Biochemist: How does a binder grip a surface that mixes flexible, positively charged lysines and arginine with aromatic rings and a glycine-rich loop offering little but backbone? That is the problem at this site on an HTH lysR-type domain-containing protein from Clostridia.

The target sequence is: MQIKFKLWIENDDGELIIGEGLLKLLLAIKETGSISKASKKLDMSYRTAWGKLKKVEDRLDCNLIEKKSGGESGGGTTLTHNGEKLLENYINLYDKTDNFVQKQFLDLLETTDLCE

The starting minibinder, of 94 residues, is: QPLMNYYIRDVDAPPKDRVVLFATSKKELKKVLKKIKKRFKNNKKMQKLIKALQKIVDEVSDKELEQAFGEAAEDFGFDFVPIDENGDKYLNFN

Structure prediction before any mutation:
Amino acid sequence: MQIKFKLWIENDDGELIIGEGLLKLLLAIKETGSISKASKKLDMSYRTAWGKLKKVEDRLDCNLIEKKSGGESGGGTTLTHNGEKLLENYINLYDKTDNFVQKQFLDLLETTDLCE
Amino acid sequence: QPLMNYYIRDVDAPPKDRVVLFATSKKELKKVLKKIKKRFKNNKKMQKLIKALQKIVDEVSDKELEQAFGEAAEDFGFDFVPIDENGDKYLNFN
């Protein structure tokens, strides 16, 4: 038996900053170097992926992605320092929260007979 | 609903230097790409992108155009930015 949860972060106005959706998008951009490839991997349109990113960048008032110049090595899209930090902080927070929630659930099972 | 409603901008150029890609059909889009190619005949970076976009229009279905154009723009160091006709530059995603 396992406990599952969802974790998302909002600003003080209740607007979404990052949850599972943006996490997957940022990871896919980091992996592929491309918003277009990332959106395709996640079965969403380029327009939708672009919009999700820009809404959060506006809410944070900072860039999460940056474009590479199209020189000899080719162009692409990478995460900014802020994008990398947001991604790392969300993952770390999720892992700590998951550890706490699993601990609490196991303690509940030891003191509660759910299937007797 | 237009087939294409974006602008492209060289990431190394000033932000105001942008080129609109607007078309309601592949026939119109081909004409737009020809005009841009002629307008920027002395810009090697733009020439490379437009050649790739012309090939995509010939090979890719209407449904896949935005994805393919976005990928090509990224590969050649261009920003590929949706245009919102209602003044919301982040698009309305109801």

Structural biologist: Charge, shape and hydrogen bonding all need considering. Every structure and outcome here is computed rather than measured.

Biochemist: What does tyrosine in place of Asp75, in the binder's third helix, do?

Structural biologist: Predicted binding is about the same. The ring rests against target Gly74 and the backbone hydrogen bond to target Gly75 persists, but some packing elsewhere disappears. The starting design stays.

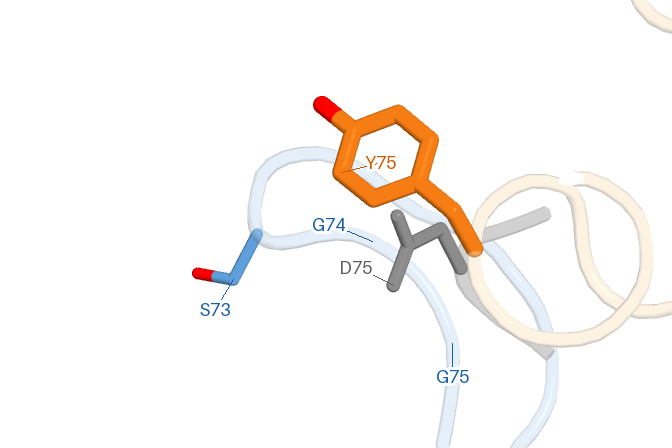
Tyrosine (orange) in place of Asp75 (gray), beside target Ser73, Gly74 and Gly75 (blue). The close-ups each come from a single predicted structure, whose polar contacts are dashed; only those that persist from model to model count as bonds in the text.

Biochemist: And glutamine in place of Asp79, in the third strand?

Structural biologist: Computed binding goes down sharply. Aspartate lies against target Lys67, so its negative charge may matter, but the variant has no reliable pose to inspect.

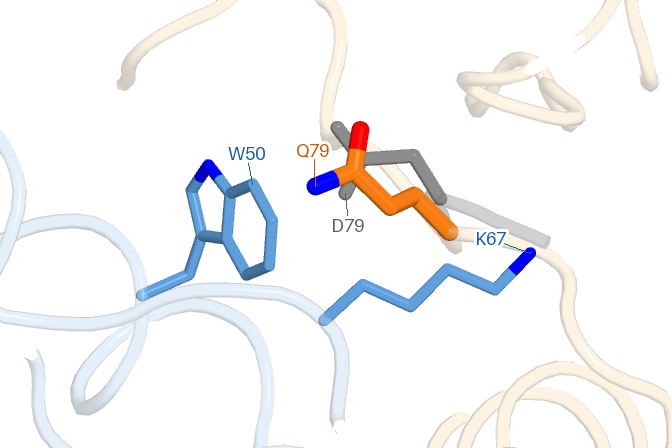
Glutamine in place of Asp79, with target Trp50 and Lys67.

Biochemist: What about tyrosine in place of Lys45, in the second helix?

Structural biologist: That design is a poorer predicted binder. Either residue only grazes the target's glycine-rich loop. Binder Tyr90 and Leu91 lose packing elsewhere, which the local contacts don't explain.

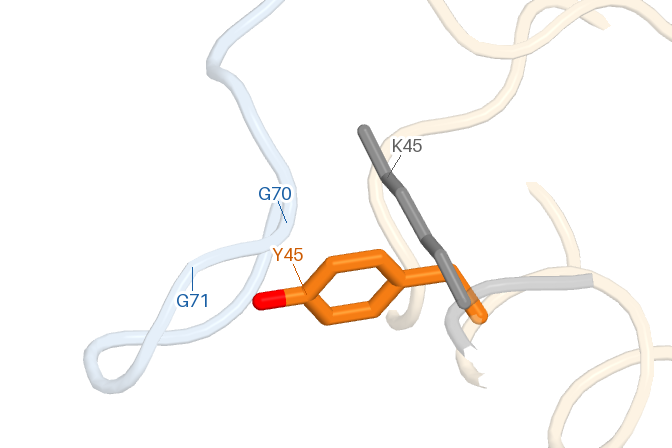
Tyrosine in place of Lys45, near target Gly70 and Gly71.

Biochemist: How does histidine in place of Phe80, in the third strand, fare?

Structural biologist: Predicted binding is much weaker, and the binder's placement becomes uncertain. Phenylalanine packs against target Tyr46, and a smaller, more polar ring probably suits that neighbour less.

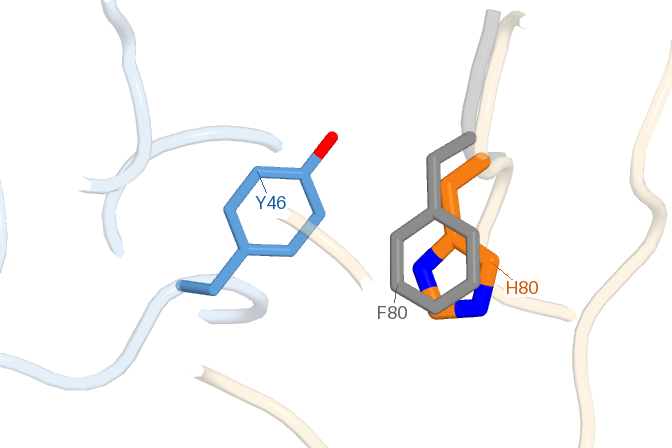
Histidine in place of Phe80, beside target Tyr46.

Biochemist: And glutamine in place of Glu74, in the third helix?

Structural biologist: The modelled interface deteriorates greatly. Glutamate hydrogen-bonds to target Ser34, Thr77 and the backbone of Ile35 and Ser36, and pairs with Lys67. Glutamine keeps only the Thr77 bond among these, adding one to target Gly33. A carboxylate likely suits the backbone NH groups exposed where the target helix begins.

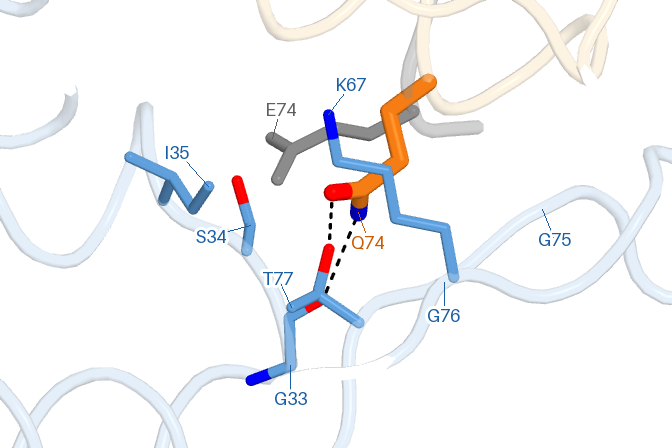
Glutamine in place of Glu74, with target Gly33, Ser34, Ile35, Lys67 and Thr77.

Biochemist: What comes of tryptophan in place of Pro82, in the third strand?

Structural biologist: It comes out far behind in the prediction, without a dependable pose. Proline nestles against target Arg47 and Trp50, where a bulky indole may not fit.

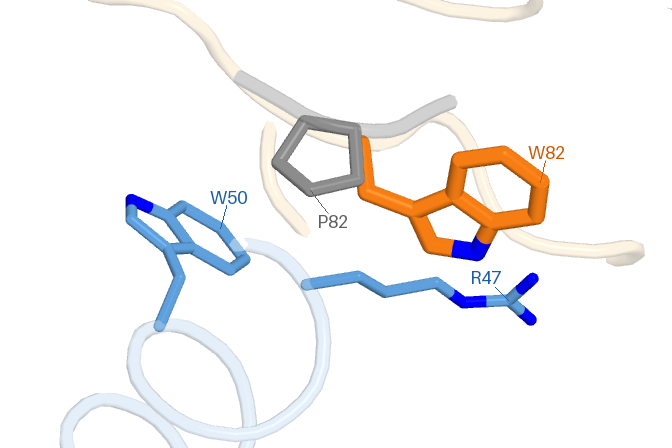
Tryptophan in place of Pro82, beside target Arg47 and Trp50.

Biochemist: What about aspartate in place of Glu74?

Structural biologist: Computed binding drops steeply. Aspartate keeps the salt bridge to target Lys67 and most hydrogen bonds, but loses the bond to the Ser36 backbone and the packing against Ile35. Reach apparently matters as well as charge.

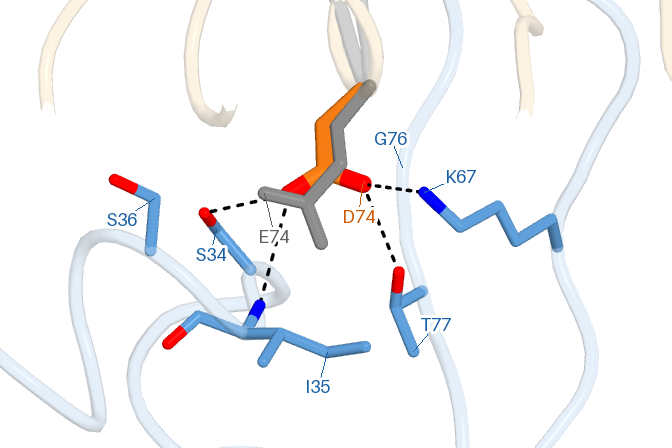
Aspartate in place of Glu74, with target Ser34, Ile35, Ser36, Lys67 and Thr77.

Biochemist: And lysine in place of Tyr6, in the first strand?

Structural biologist: This is a far poorer predicted binder, with no trustworthy placement. Tyrosine lies against target Tyr46 and Arg47. Lysine removes the ring and may repel the arginine.

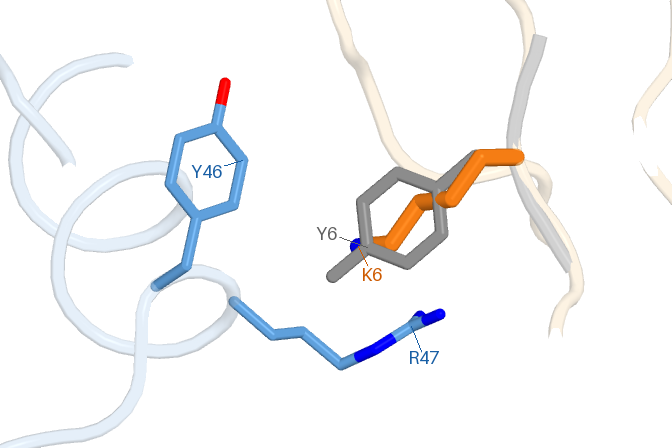
Lysine in place of Tyr6, overlaid on the earlier pose beside target Tyr46 and Arg47.

Biochemist: Suppose a design has glutamine in place of Asp12 and leucine in place of Gly77, both in loops, plus alanine in place of Gln67 and phenylalanine in place of Gly70, in the third helix?

Structural biologist: Predicted binding is far weaker, and no convincing pose emerges. Asp12 and Gln67 normally hydrogen-bond to target Ser69 and Ser39 respectively, while both glycines skim the target. Lost bonds or crowding could be responsible, but no mutation is isolated.

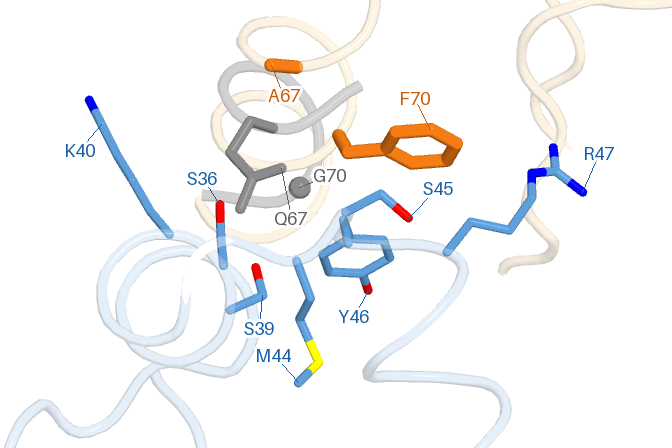
Alanine in place of Gln67 and phenylalanine in place of Gly70, overlaid on the earlier pose near target Ser36, Ser39 and Tyr46.

Biochemist: What does tryptophan in place of Gln67 do?

Structural biologist: The modelled interface improves, making this the best design so far. Tryptophan preserves glutamine's hydrogen bonds to target Ser36 and Ser39, adds one to the Met44 backbone, and extends the packing from Tyr46 across Lys40, Met44 and Ser45. Binder Glu64 gains a salt bridge to target Lys40, while Glu66 and Glu74 lose theirs. The broad indole seems to add coverage while still serving as a hydrogen-bond donor.

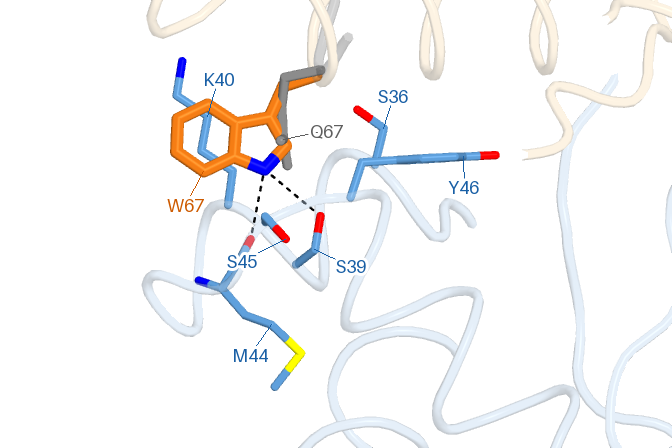
Tryptophan in place of Gln67, with target Ser36, Ser39, Lys40, Met44, Ser45 and Tyr46.

Biochemist: With Trp67 kept, what about leucine in place of neighbouring Glu66?

Structural biologist: Computed binding goes down a long way. Glutamate only brushes target Tyr46 and Arg47 here, yet with leucine the binder shifts, Asn5 loses its bond to target Arg47, and Trp67 loses some packing. The effect may be indirect.

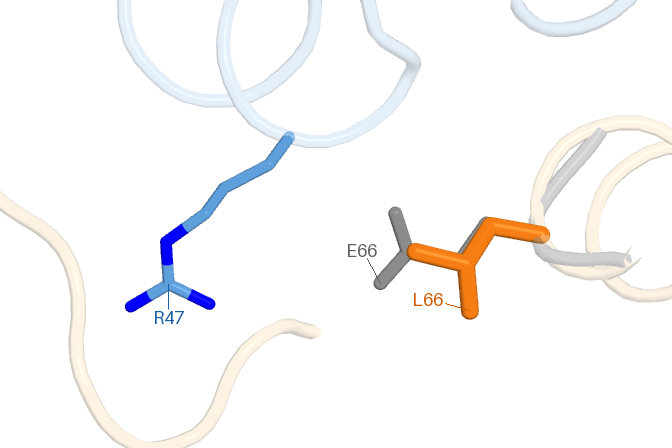
Leucine in place of Glu66, near target Arg47.

Biochemist: And isoleucine in place of Gly70?

Structural biologist: That design falls far behind in the prediction. Isoleucine presses against target Ser36 and Tyr46, which glycine hardly reaches, but binder Trp67 loses its hydrogen bonds. The added bulk probably dislodges it.

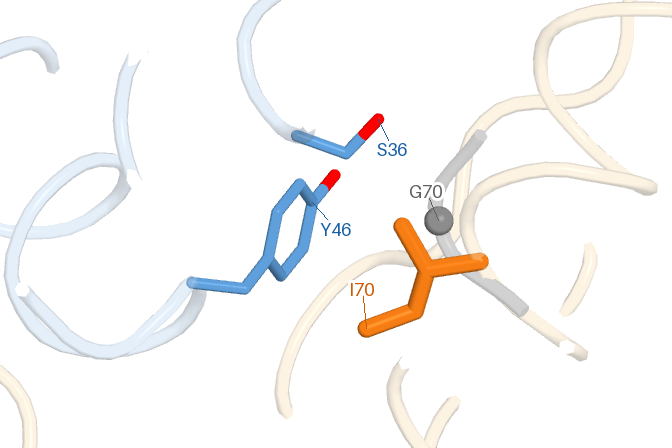
Isoleucine in place of Gly70, beside target Ser36 and Tyr46.

Biochemist: How about aspartate in place of Asn5, in the first strand?

Structural biologist: Predicted binding is stronger, and the mutation is carried forward. The backbone hydrogen bond to target Arg47 remains, and both Asp5 and binder Asp84 now form salt bridges with that arginine. Charge pairing plausibly outweighs the contacts lost by binder Ile83 and Tyr90.

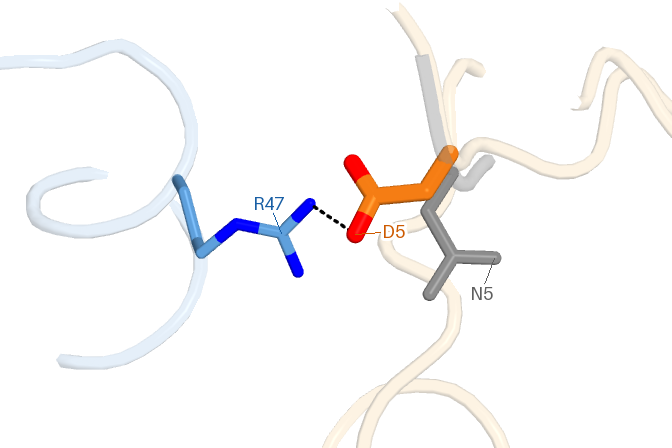
Aspartate in place of Asn5, beside target Arg47.

Biochemist: What happens with phenylalanine in place of Tyr6, asparagine in place of Val11, phenylalanine in place of Leu49 and tyrosine in place of Asp75, together?

Structural biologist: The combination comes out ahead in the prediction and becomes the best design so far. Phe6 loses a hydrogen bond but still lies against target Tyr46 and Arg47. Asn11, in a loop, keeps contact with target Lys67, and Phe49, in the second helix, has no lasting target contact. Tyr75 covers target Ser73 and Gly74, and binder Glu66 gains a bond to the backbone of target Arg47. No mutation can take sole credit, and Tyr75 alone makes little difference in the starting design.

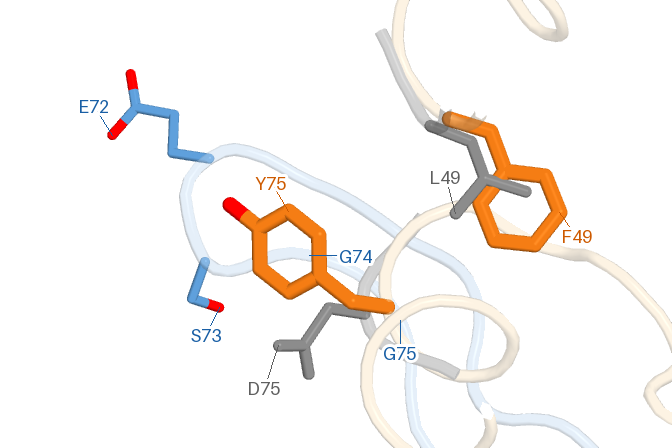
Tyrosine in place of Asp75 and phenylalanine in place of Leu49, with target Glu72, Ser73, Gly74 and Gly75.

Biochemist: From there, what about aspartate in place of Glu74, phenylalanine in place of Val81, isoleucine in place of Lys89 and glutamate in place of Tyr90?

Structural biologist: The modelled interface deteriorates severely. Position 74 lets go of target Ser34, Ile35 and Ser36. In the fourth helix, position 89 loses its salt bridge to target Asp58, and position 90 its packing against target Trp50 and Lys54. Phe81 still meets Trp50. Asp74 is a suspect, given its effect alone, but the others may contribute.

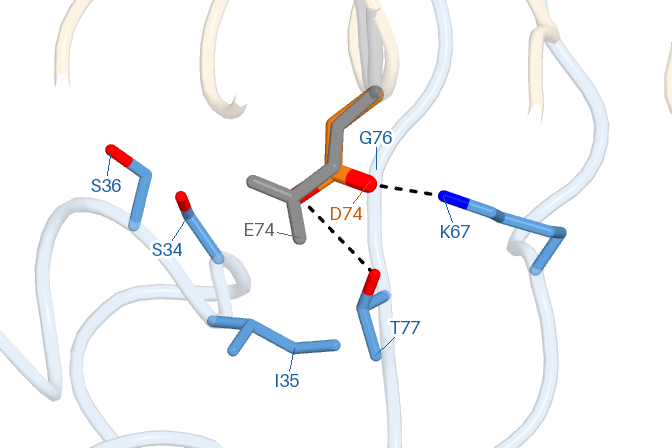
Aspartate in place of Glu74, with target Ser34, Ile35, Ser36, Lys67 and Thr77.

Biochemist: And alanine in place of Glu66, arginine in place of Glu71, leucine in place of Phe80 and serine in place of Pro82?

Structural biologist: Predicted binding is much weaker, with the pose unresolved. Glu71 normally pairs with target Lys37, which arginine could repel, and the other three original residues sit against the target's Tyr46, Arg47 and Trp50 patch. Their effects can't be separated.

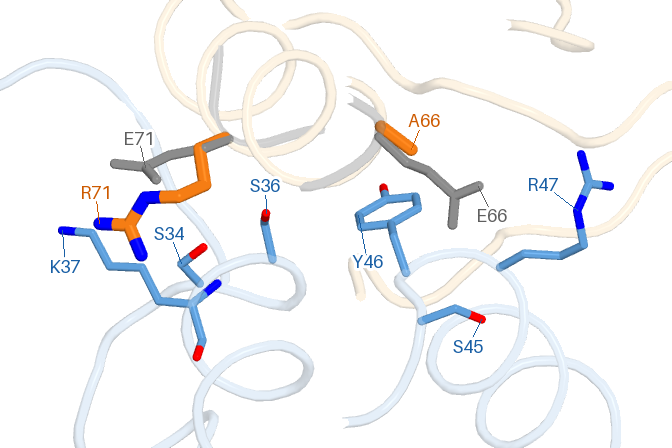
Alanine in place of Glu66 and arginine in place of Glu71, overlaid on the earlier pose near target Lys37, Tyr46 and Arg47.

Biochemist: What does asparagine in place of Glu66 do?

Structural biologist: Computed binding goes down. In the best design so far, glutamate lies against target Tyr46 and hydrogen-bonds to the backbone of Tyr46 and Arg47. The shorter, neutral asparagine scarcely reaches Tyr46, and binder Phe6 and Asp84 lose contacts with target Arg47.

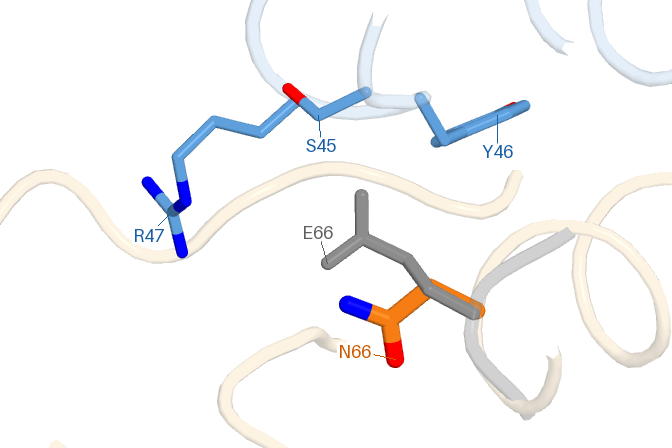
Asparagine in place of Glu66, near target Ser45, Tyr46 and Arg47.

Biochemist: How does leucine in place of Asn11 fare?

Structural biologist: It gives a poorer predicted binder. Both residues touch target Lys67, so that contact doesn't explain it. Elsewhere, binder Glu66 trades its hold on target Tyr46 for a salt bridge with Arg47, Asp84 loses its own bridge, and Asp12 regains a bond to target Ser69.

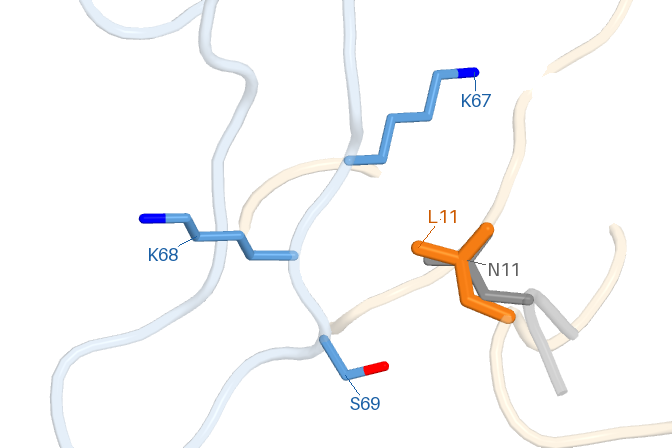
Leucine in place of Asn11, beside target Lys67, Lys68 and Ser69.

Biochemist: And serine in place of Glu66?

Structural biologist: That comes out behind in the prediction. Serine only grazes target Tyr46, and the bonds to the target backbone vanish. Together with leucine and asparagine, it suggests that this position prefers a long, acidic side chain.

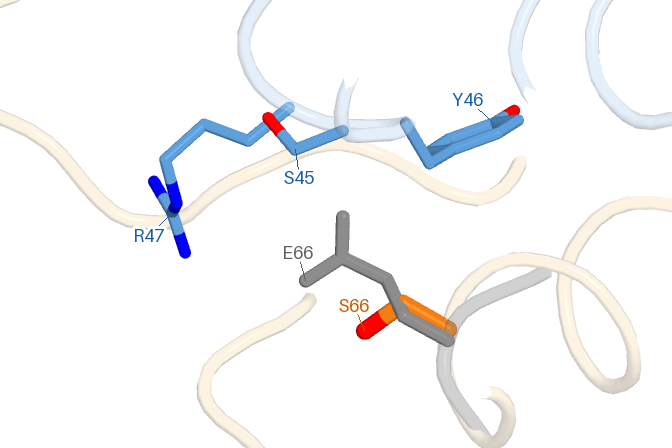
Serine in place of Glu66, near target Ser45, Tyr46 and Arg47.

Biochemist: Which design is best overall?

Structural biologist: The one carrying Asp5, Phe6, Asn11, Phe49, Trp67 and Tyr75. Its predicted binding is far stronger than the starting design's, and its interface is modelled with confidence.

Its sequence is: QPLMDFYIRDNDAPPKDRVVLFATSKKELKKVLKKIKKRFKNNKKMQKFIKALQKIVDEVSDKELEWAFGEAAEYFGFDFVPIDENGDKYLNFN

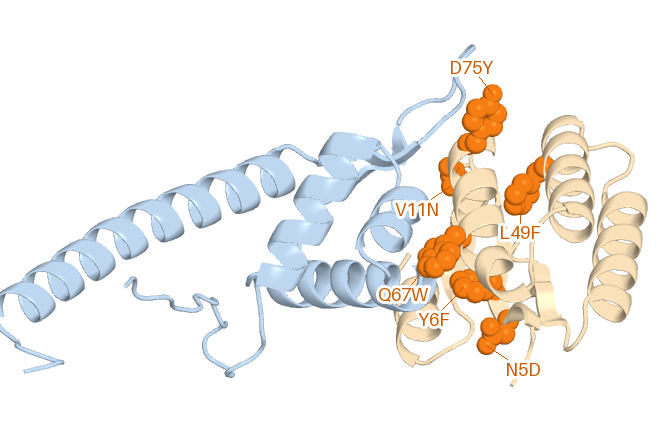
The final complex, with the target pale blue, the binder pale orange and the side chains that differ from the start as orange spheres.

Biochemist: So what does this target want from a binder?

Structural biologist: The predictions favor glutamates at binder positions 74 and 66, long enough to reach the target backbone at Ile35 and Ser36, and at Tyr46 and Arg47. They also favor acids facing the target's positive charges: Asp5 and Asp84 by Arg47, Glu64 by Lys40, Glu71 by Lys37 and Asp79 by Lys67. For packing, they favor binder Trp67, hydrophobic rings at positions 6 and 80 against target Tyr46, and compact Pro82 against target Trp50, flanked by binder Val81 and Tyr90. They argue against bulk at binder positions 70 and 82, lysine at position 6, and shortening or neutralizing Glu66 or Glu74.